# Reading a Helix-Turn-Helix Interface, One Variant at a Time

A single phenylalanine, exposed on a helix of the target, gives this binding site its character: a broad aromatic face that greasy side chains can cover. The target is a DNA-binding helix-turn-helix protein from Christensenella, and the binder is a small helical protein of 94 residues.

Target sequence: MDIDFIGDRISKLRSRKGVSQRDMSLSIGQSVGYINRIENKNALPSIPLLFYICDYLGVSLTDFFDTSIEEPALVSELHEETKSLNEQALRYMLGIAKELNKK
Starting binder sequence: SEEEEEEDEELAEEKAERLMELAAPYLKNSSQARRLRKLFEEYILLLARQYRGLVEAGDEEAAEEAEEGIPPFDPEDPEERFEFLQRFKEILPQ

Predicted starting complex, target first:
Amino acid sequence: MDIDFIGDRISKLRSRKGVSQRDMSLSIGQSVGYINRIENKNALPSIPLLFYICDYLGVSLTDFFDTSIEEPALVSELHEETKSLNEQALRYMLGIAKELNKK
Amino acid sequence: SEEEEEEDEELAEEKAERLMELAAPYLKNSSQARRLRKLFEEYILLLARQYRGLVEAGDEEAAEEAEEGIPPFDPEDPEERFEFLQRFKEILPQ
């Protein structure tokens, strides 16, 4: 695990969510400069606070750290939307995903 | 140094094992447990390295703050332990 990963991962996910560093800091109950310090690699969140950050960003803890997942929040949202689909619908979605992954 | 890195690795393994003992009832299978233990070990190691770097730089206020972040909660405080585990359950995949 690269020490720079945490700040870079948070920066990408926050930007995708469309919120400022200041708004995010306040939303998780921290000082206004907190997210800025993390994204600039001047601090690391404690484990409890990391859980709160992941919840705010809409990702699981394991997906946050999985470098093979480029869009973990979107993947999580897709998972929630597909939970109640029947087998036929899921097979259709799977077929689309397989076609998009070709080449 | 190698001695300092070995100390940090041992600390990370110890703290991760403690977290996994508390989290075990909420895990779905052994594969999830192994992935999570590895993540905790690696992250706590990063926290320990940050702490050591701040101490070496002489930034006592930042070092004290970083050290407080290494333990996830006071294990002797049942309320902190309960709230940590409740949040843990909320952020697990499915």

That phenylalanine is target F51. In the starting design, binder residues F40, F84, F88 and I91 all packed against it. Around it lay target I47, L50, L61 and F65, also hydrophobic, while the loop from K41 to S46 and the chain start at M1 formed the site's edges. Binder helix 2 supplied most of the contacts, with Y43 at their centre: it packed against target I6, P45, I47, L50 and F65, and its side chain hydrogen-bonded to the backbone of P45. Helix 4 covered the F51 side. Both the structures and the verdicts below came from computation; nothing was measured in a laboratory. Each variant was compared with the best design so far, which at first was the starting design.

1. The first variant combined L39W and L46W, both on binder helix 2. Once these changes were made, the predicted interaction with the target was severely undermined. L39 had packed on target T62 and F65, and L46 on M1 and I3. Neither tryptophan was placed reliably by the model, so the new contacts are unknown. A likely reason is size: tryptophan is much bulkier than leucine, and two had to be fitted at once. The starting design was kept.

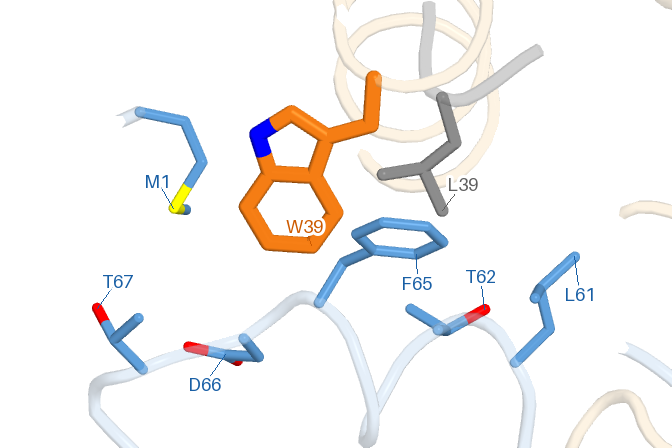
In this close-up the old side chain is gray, the new one orange and the target's residues blue: L39W near target M1, L61, T62, F65, D66 and T67. Each close-up shows one of several predicted models, with close polar atoms joined by dashes; the description keeps to bonds found in a majority of the models.

2. The second variant carried I44S and L47F, again on helix 2. Its predicted affinity was lower than that of the best design so far. I44 had packed on target I47, and the serine retained only a marginal contact there. F47 kept the old contact with L44 and added P45 and S46, yet the pair still lost ground. Perhaps the small, polar serine was a poor partner for a hydrophobic isoleucine, though the two changes were not separated. Neither was carried forward.

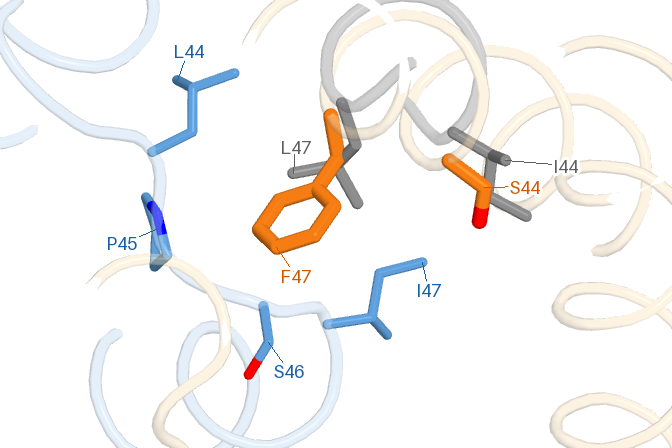
L47F and I44S, shown with target L44, P45, S46 and I47.

3. The third variant joined L39I to Y43I. The two mutations together greatly compromised predicted affinity for the target. L39 had packed on T62 and F65, while Y43 had held its wide set of contacts and its hydrogen bond to the backbone of P45. The model gave no trustworthy position for either isoleucine. Isoleucine has neither an aromatic ring nor a hydroxyl, so the loss of the tyrosine may have mattered, but the pair cannot settle which change did the harm. The starting design remained in place.

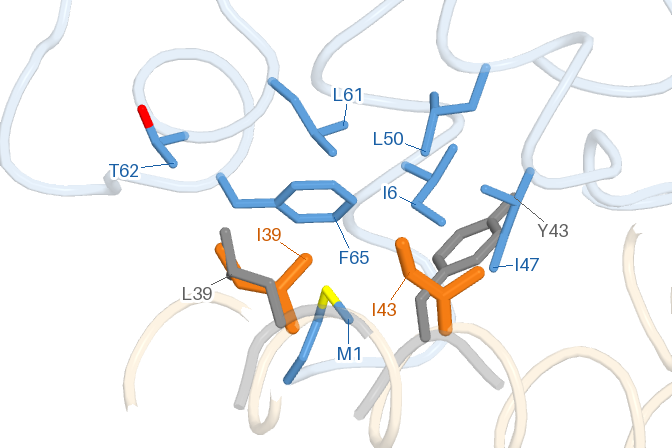
Y43I and L39I, with target M1, I6, I47, L50, L61, T62 and F65.

4. The fourth variant paired E42V on helix 2 with P93N in the loop near the binder's end. For this pair, predicted binding was much lower. E42 had lain against target M1, and P93 against S60. The placement of both replacements was uncertain. Valine is shorter than glutamate and carries no charge, which may have weakened the contact at M1, but P93N could equally have been responsible. Both changes were dropped.

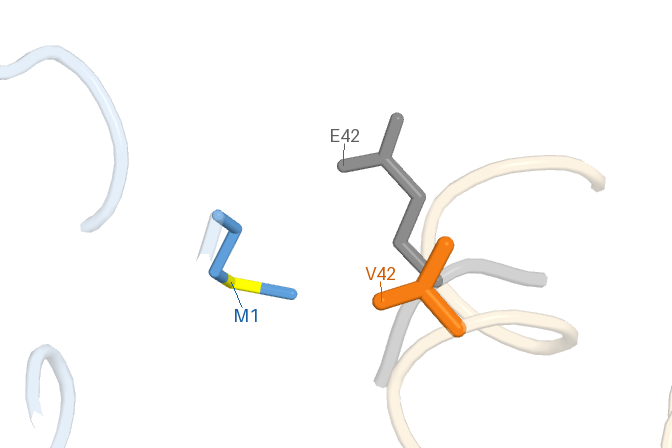
E42V beside target M1.

5. The fifth variant changed two neighbors in that same end loop, L92F and P93D. With them, the binder was predicted to bind the target less avidly. L92 had made only a slight contact with target S60, whereas P93 had packed on it. Neither new side chain had a dependable position. The aspartate brought a negative charge to a place that had held a nonpolar proline, which is a possible reason, although the phenylalanine changed alongside it. The starting design was still the best so far.

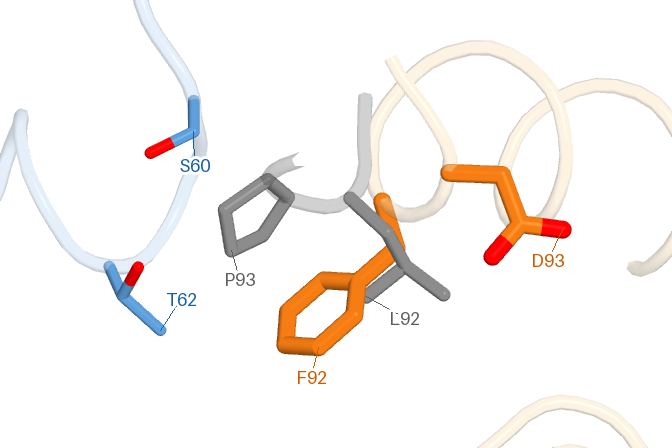
P93D and L92F laid onto the earlier design's pose, with target S60 and T62.

6. The sixth variant combined Q50L, on helix 2, with A66Q, on helix 3. Once both were in place, the interaction with the target was predicted to be strengthened. Q50 had packed on target A43 and L44; L50 kept those contacts and added I3 and N42. A66 had no steady contact, but Q66 packed on L44 and its side chain hydrogen-bonded to that residue's backbone. The leucine probably suited the nonpolar surroundings, while the glutamine could meet a polar backbone group. Contacts from L46 to I3 and from P93 to S60 were lost, and the two gains were never separated. Both changes were carried forward.

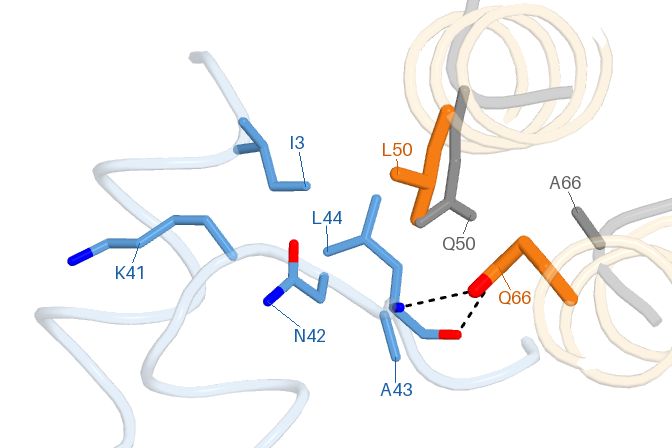
Q50L and A66Q, with target I3, K41, N42, A43 and L44.

7. The seventh variant carried L46Y and Q66R. Its predicted affinity was far lower than that of the best design so far. L46 now packed on target M1 and D2, and Q66 made its contact and hydrogen bond at L44. The model could not place either new side chain with confidence. Tyrosine is larger and more polar than leucine, and arginine is longer than glutamine and charged, so either may have fitted poorly. L46 and Q66 were retained.

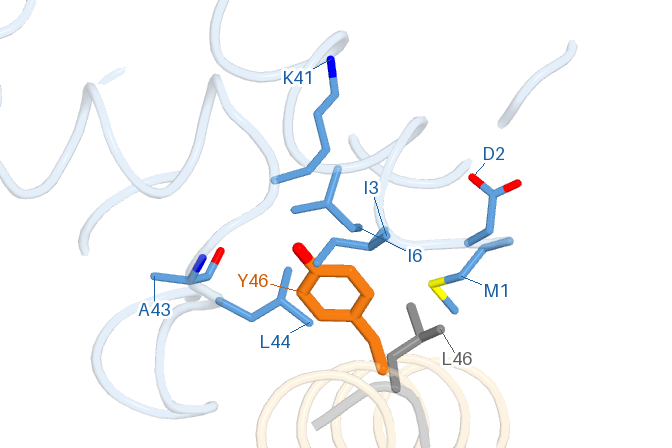
L46Y laid onto the earlier design's pose, with target M1, D2, I3, I6, K41, A43 and L44.

8. The eighth variant returned residue 66 to alanine, Q66A, and added F73M in a loop. The two mutations markedly compromised predicted affinity for the target. A66 lost both the packing on target L44 and the hydrogen bond to its backbone, and L50 also lost its contact with N42. Residue 73 had no steady target contact before or after. Alanine is too short and nonpolar to replace the glutamine's hydrogen bond, which may explain part of the drop; F73M may have contributed in ways the contacts do not show. The best design so far was unchanged.

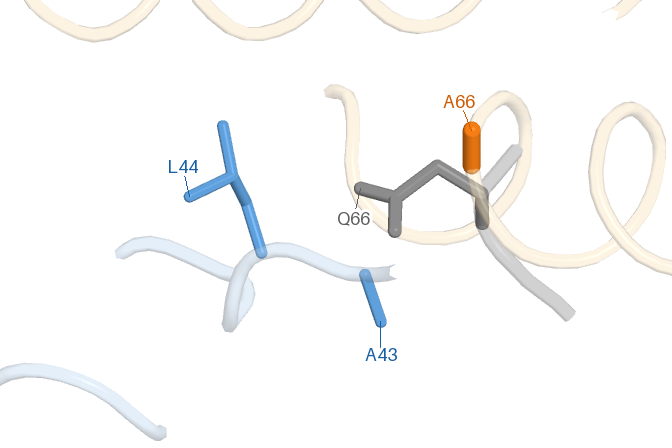
Q66A, with target A43 and L44.

9. The ninth variant made one change, L54K, toward the end of helix 2. For L54K, predicted binding was lower. L54 had only grazed target N42, and the lysine side chain formed a hydrogen bond to N42's backbone. Meanwhile L50 lost its own contact with N42. The new bond evidently did not pay for the change as a whole; one possibility is the cost of burying part of a charged side chain. L54 was kept.

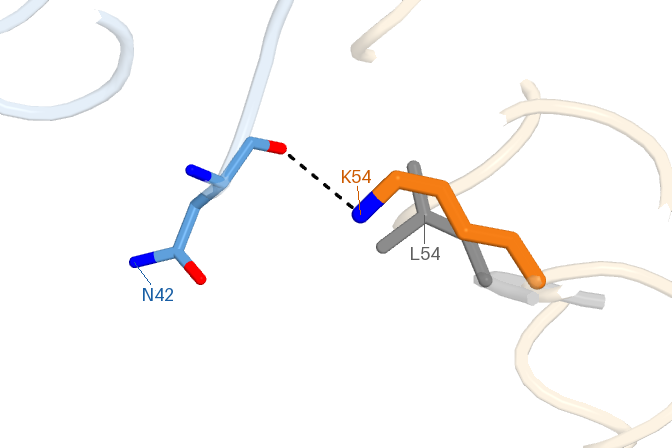
L54K beside target N42.

10. The tenth variant was A62L, on helix 3. With this change, the binder was predicted to bind the target less avidly. A62 had made a marginal contact with target R37, and the larger leucine made no steady contact at all. A nonpolar side chain has little to offer a charged arginine, but losing so slight a contact hardly accounts for the result. The alanine stayed.

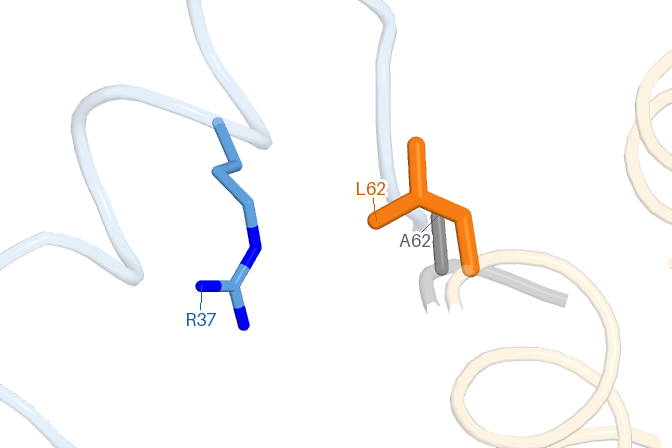
A62L near target R37.

11. The eleventh variant combined L46Q on helix 2 with G69Y on helix 3. Once they were made, the predicted interaction with the target was badly undermined. L46 had packed on target M1 and D2, and G69 had only brushed S46. Neither replacement had a settled position. Glutamine is more polar than leucine and so perhaps less suited to packing on M1, while tyrosine put a large ring where there had been no side chain. The pair leaves their shares unknown, and neither was adopted.

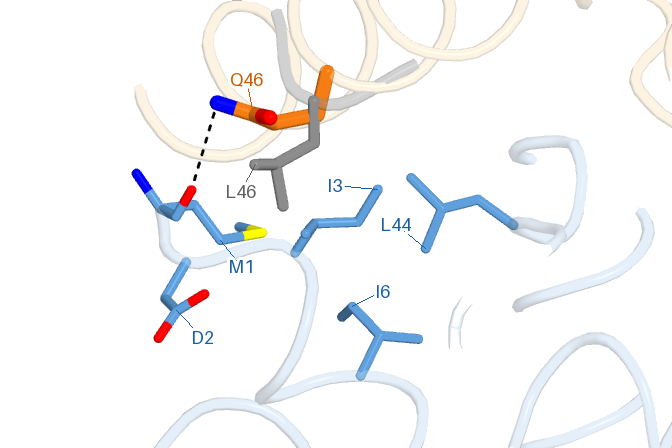
L46Q, with target M1, D2, I3, I6 and L44.

12. The twelfth variant tested L46T alone. Its predicted affinity was far lower than that of the best design so far. Here the loss belongs to residue 46 itself, because nothing else changed. The leucine's packing on target M1 and D2 gave way to a threonine whose pose was unclear. Threonine is smaller and more polar, and probably covered the nonpolar M1 less well. L46 remained.

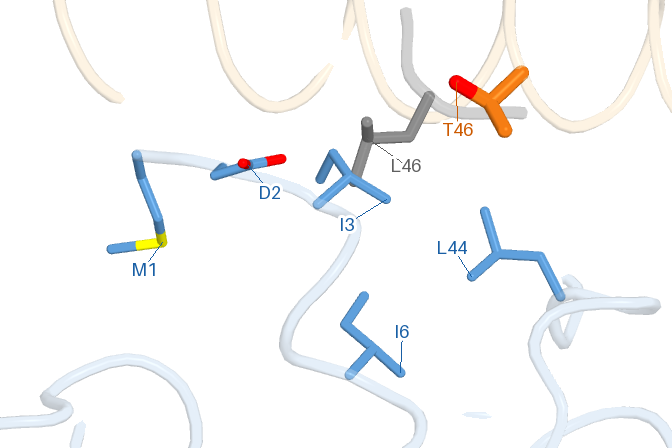
L46T, with target M1, D2, I3, I6 and L44.

13. The thirteenth variant carried L47Q on helix 2 and Q66L on helix 3. Together these mutations sharply compromised predicted affinity for the target. Q47 still packed on target L44 and gained a side-chain hydrogen bond to the backbone of P45. L66 kept its packing on L44 but lost the hydrogen bond to that residue's backbone. L46 gained contacts with I3 and L44, while E42 lost M1 and L50 lost N42. Exchanging a polar side chain for a nonpolar one at 66 may have hurt, but the mixed contacts do not explain so large a drop. Both original residues were kept.

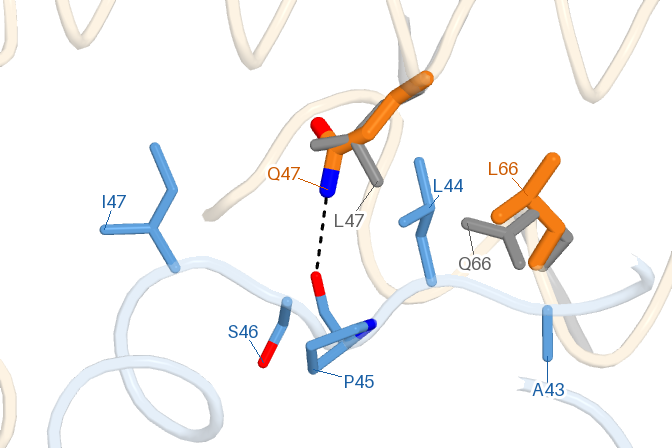
L47Q and Q66L, with target A43, L44, P45, S46 and I47.

14. The fourteenth variant was I91V alone, on helix 4. For I91V, predicted binding was higher. Valine kept all the packing of the isoleucine, on target F51, C54, D55 and L61, and the backbone of residue 91 now hydrogen-bonded with the backbone of L61. Nearby, E90 packed on D55 even though both are negatively charged. Valine is slightly smaller yet still nonpolar, so it may simply have fitted a little better. I91V joined the best design so far.

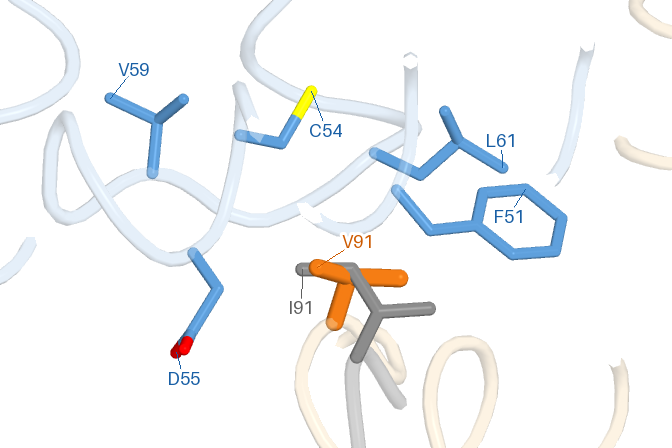
I91V, with target F51, C54, D55, V59 and L61.

15. The fifteenth variant combined L39I on helix 2 with F73V in the loop. With these changes, the binder was predicted to bind the target more avidly. I39 packed on target T62 and F65 exactly as L39 had, and V73 made a faint contact with P48 where F73 had made none that lasted. Isoleucine matches leucine in size and greasiness, which fits the unchanged packing, but the contacts do not reveal where the gain arose. Both changes were carried forward.

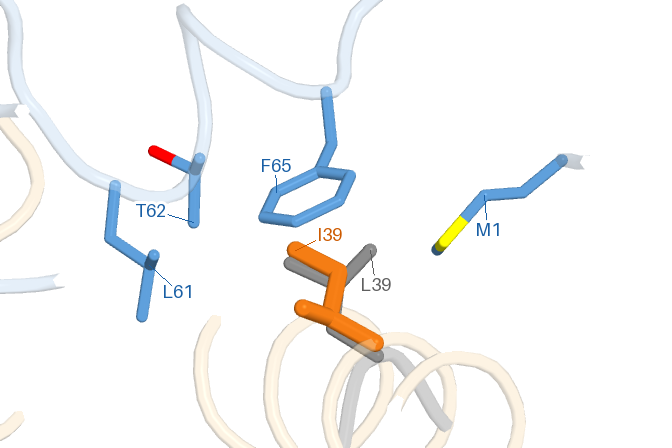
L39I, with target M1, L61, T62 and F65.

16. The sixteenth variant carried E17D on helix 1 and P72A in a loop. Once they were made, the interaction with the target was predicted to be preserved, about as strong as before. Residue 17 had no steady target contact in either form, and aspartate kept the negative charge. P72 had packed on target I47, and the smaller alanine did not. That contact may therefore have added little, unless the two changes offset each other. With no clear gain, neither was adopted.

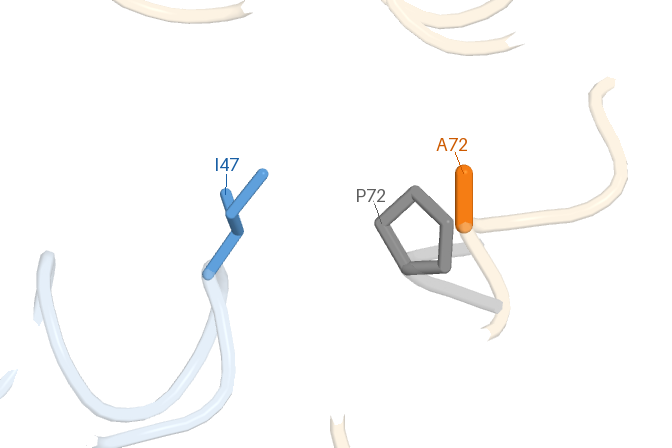
P72A near target I47.

17. The seventeenth variant joined E65I on helix 3 to L92Q in the end loop. Its predicted affinity was far lower than that of the best design so far. E65 had lightly touched target R37 and L92 had lightly touched S60; both contacts vanished. Q66 also lost its hydrogen bond to L44's backbone, and V91 its packing on C54. Replacing a negative glutamate near a positive arginine with isoleucine removed a favorable pairing of charges, a plausible part of the loss. Neither change was kept.

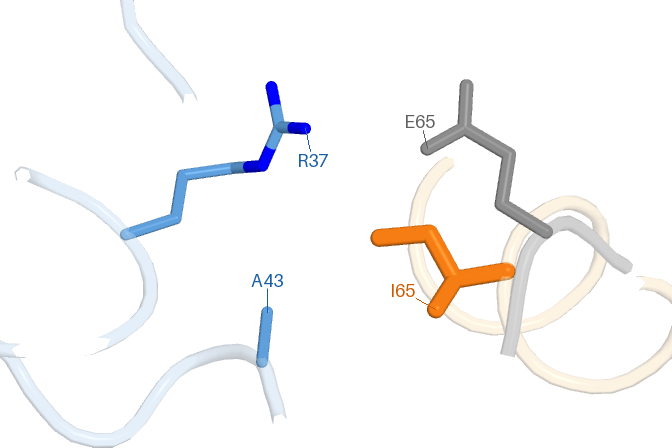
E65I, with target R37 and A43.

The overall best was therefore the fifteenth variant, which carried Q50L, A66Q, I91V, L39I and F73V. It was predicted to bind far better than the starting design, and its modelled interface was confident.

Final binder sequence: SEEEEEEDEELAEEKAERLMELAAPYLKNSSQARRLRKIFEEYILLLARLYRGLVEAGDEEAAEEQEEGIPPVDPEDPEERFEFLQRFKEVLPQ

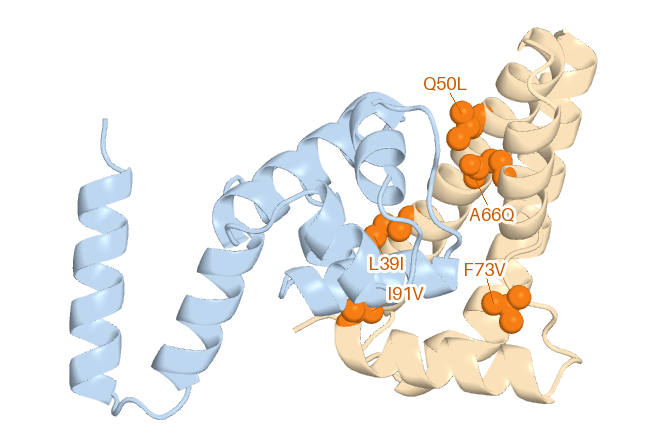
The whole final complex, with the target in pale blue, the binder in pale orange and the side chains that differ from the start as orange spheres.

What this target wants, according to the predictions, is a nonpolar face with a few well-placed polar contacts. Helix 2 carries the centre. Y43 spans target I6, I47, L50 and F65 and hydrogen-bonds to the backbone of P45; its one replacement, by isoleucine, fared badly, though in company with L39I. Residue 39 accepts isoleucine against T62 and F65, at least alongside F73V. Position 46 favors leucine: threonine alone was costly, and tryptophan, tyrosine and glutamine appeared only in losing pairs. At 50, leucine suits the surface around I3, A43 and L44.

On helix 4, F84, F88 and V91 cover target F51, and valine was favored over isoleucine at 91. On helix 3, glutamine at 66 can reach the backbone of L44. Alanine, arginine and leucine there all accompanied large losses, but always beside another change.

The predictions favor avoiding polar or oversized side chains at 46, and adding bulk at 62 or charge at 54. They also advise caution at 65, 92 and 93, where only paired changes were tried. A new hydrogen bond was no guarantee of a gain, as L54K showed. E90 still sits close to target D55, like charge beside like charge, and no variant tested a replacement.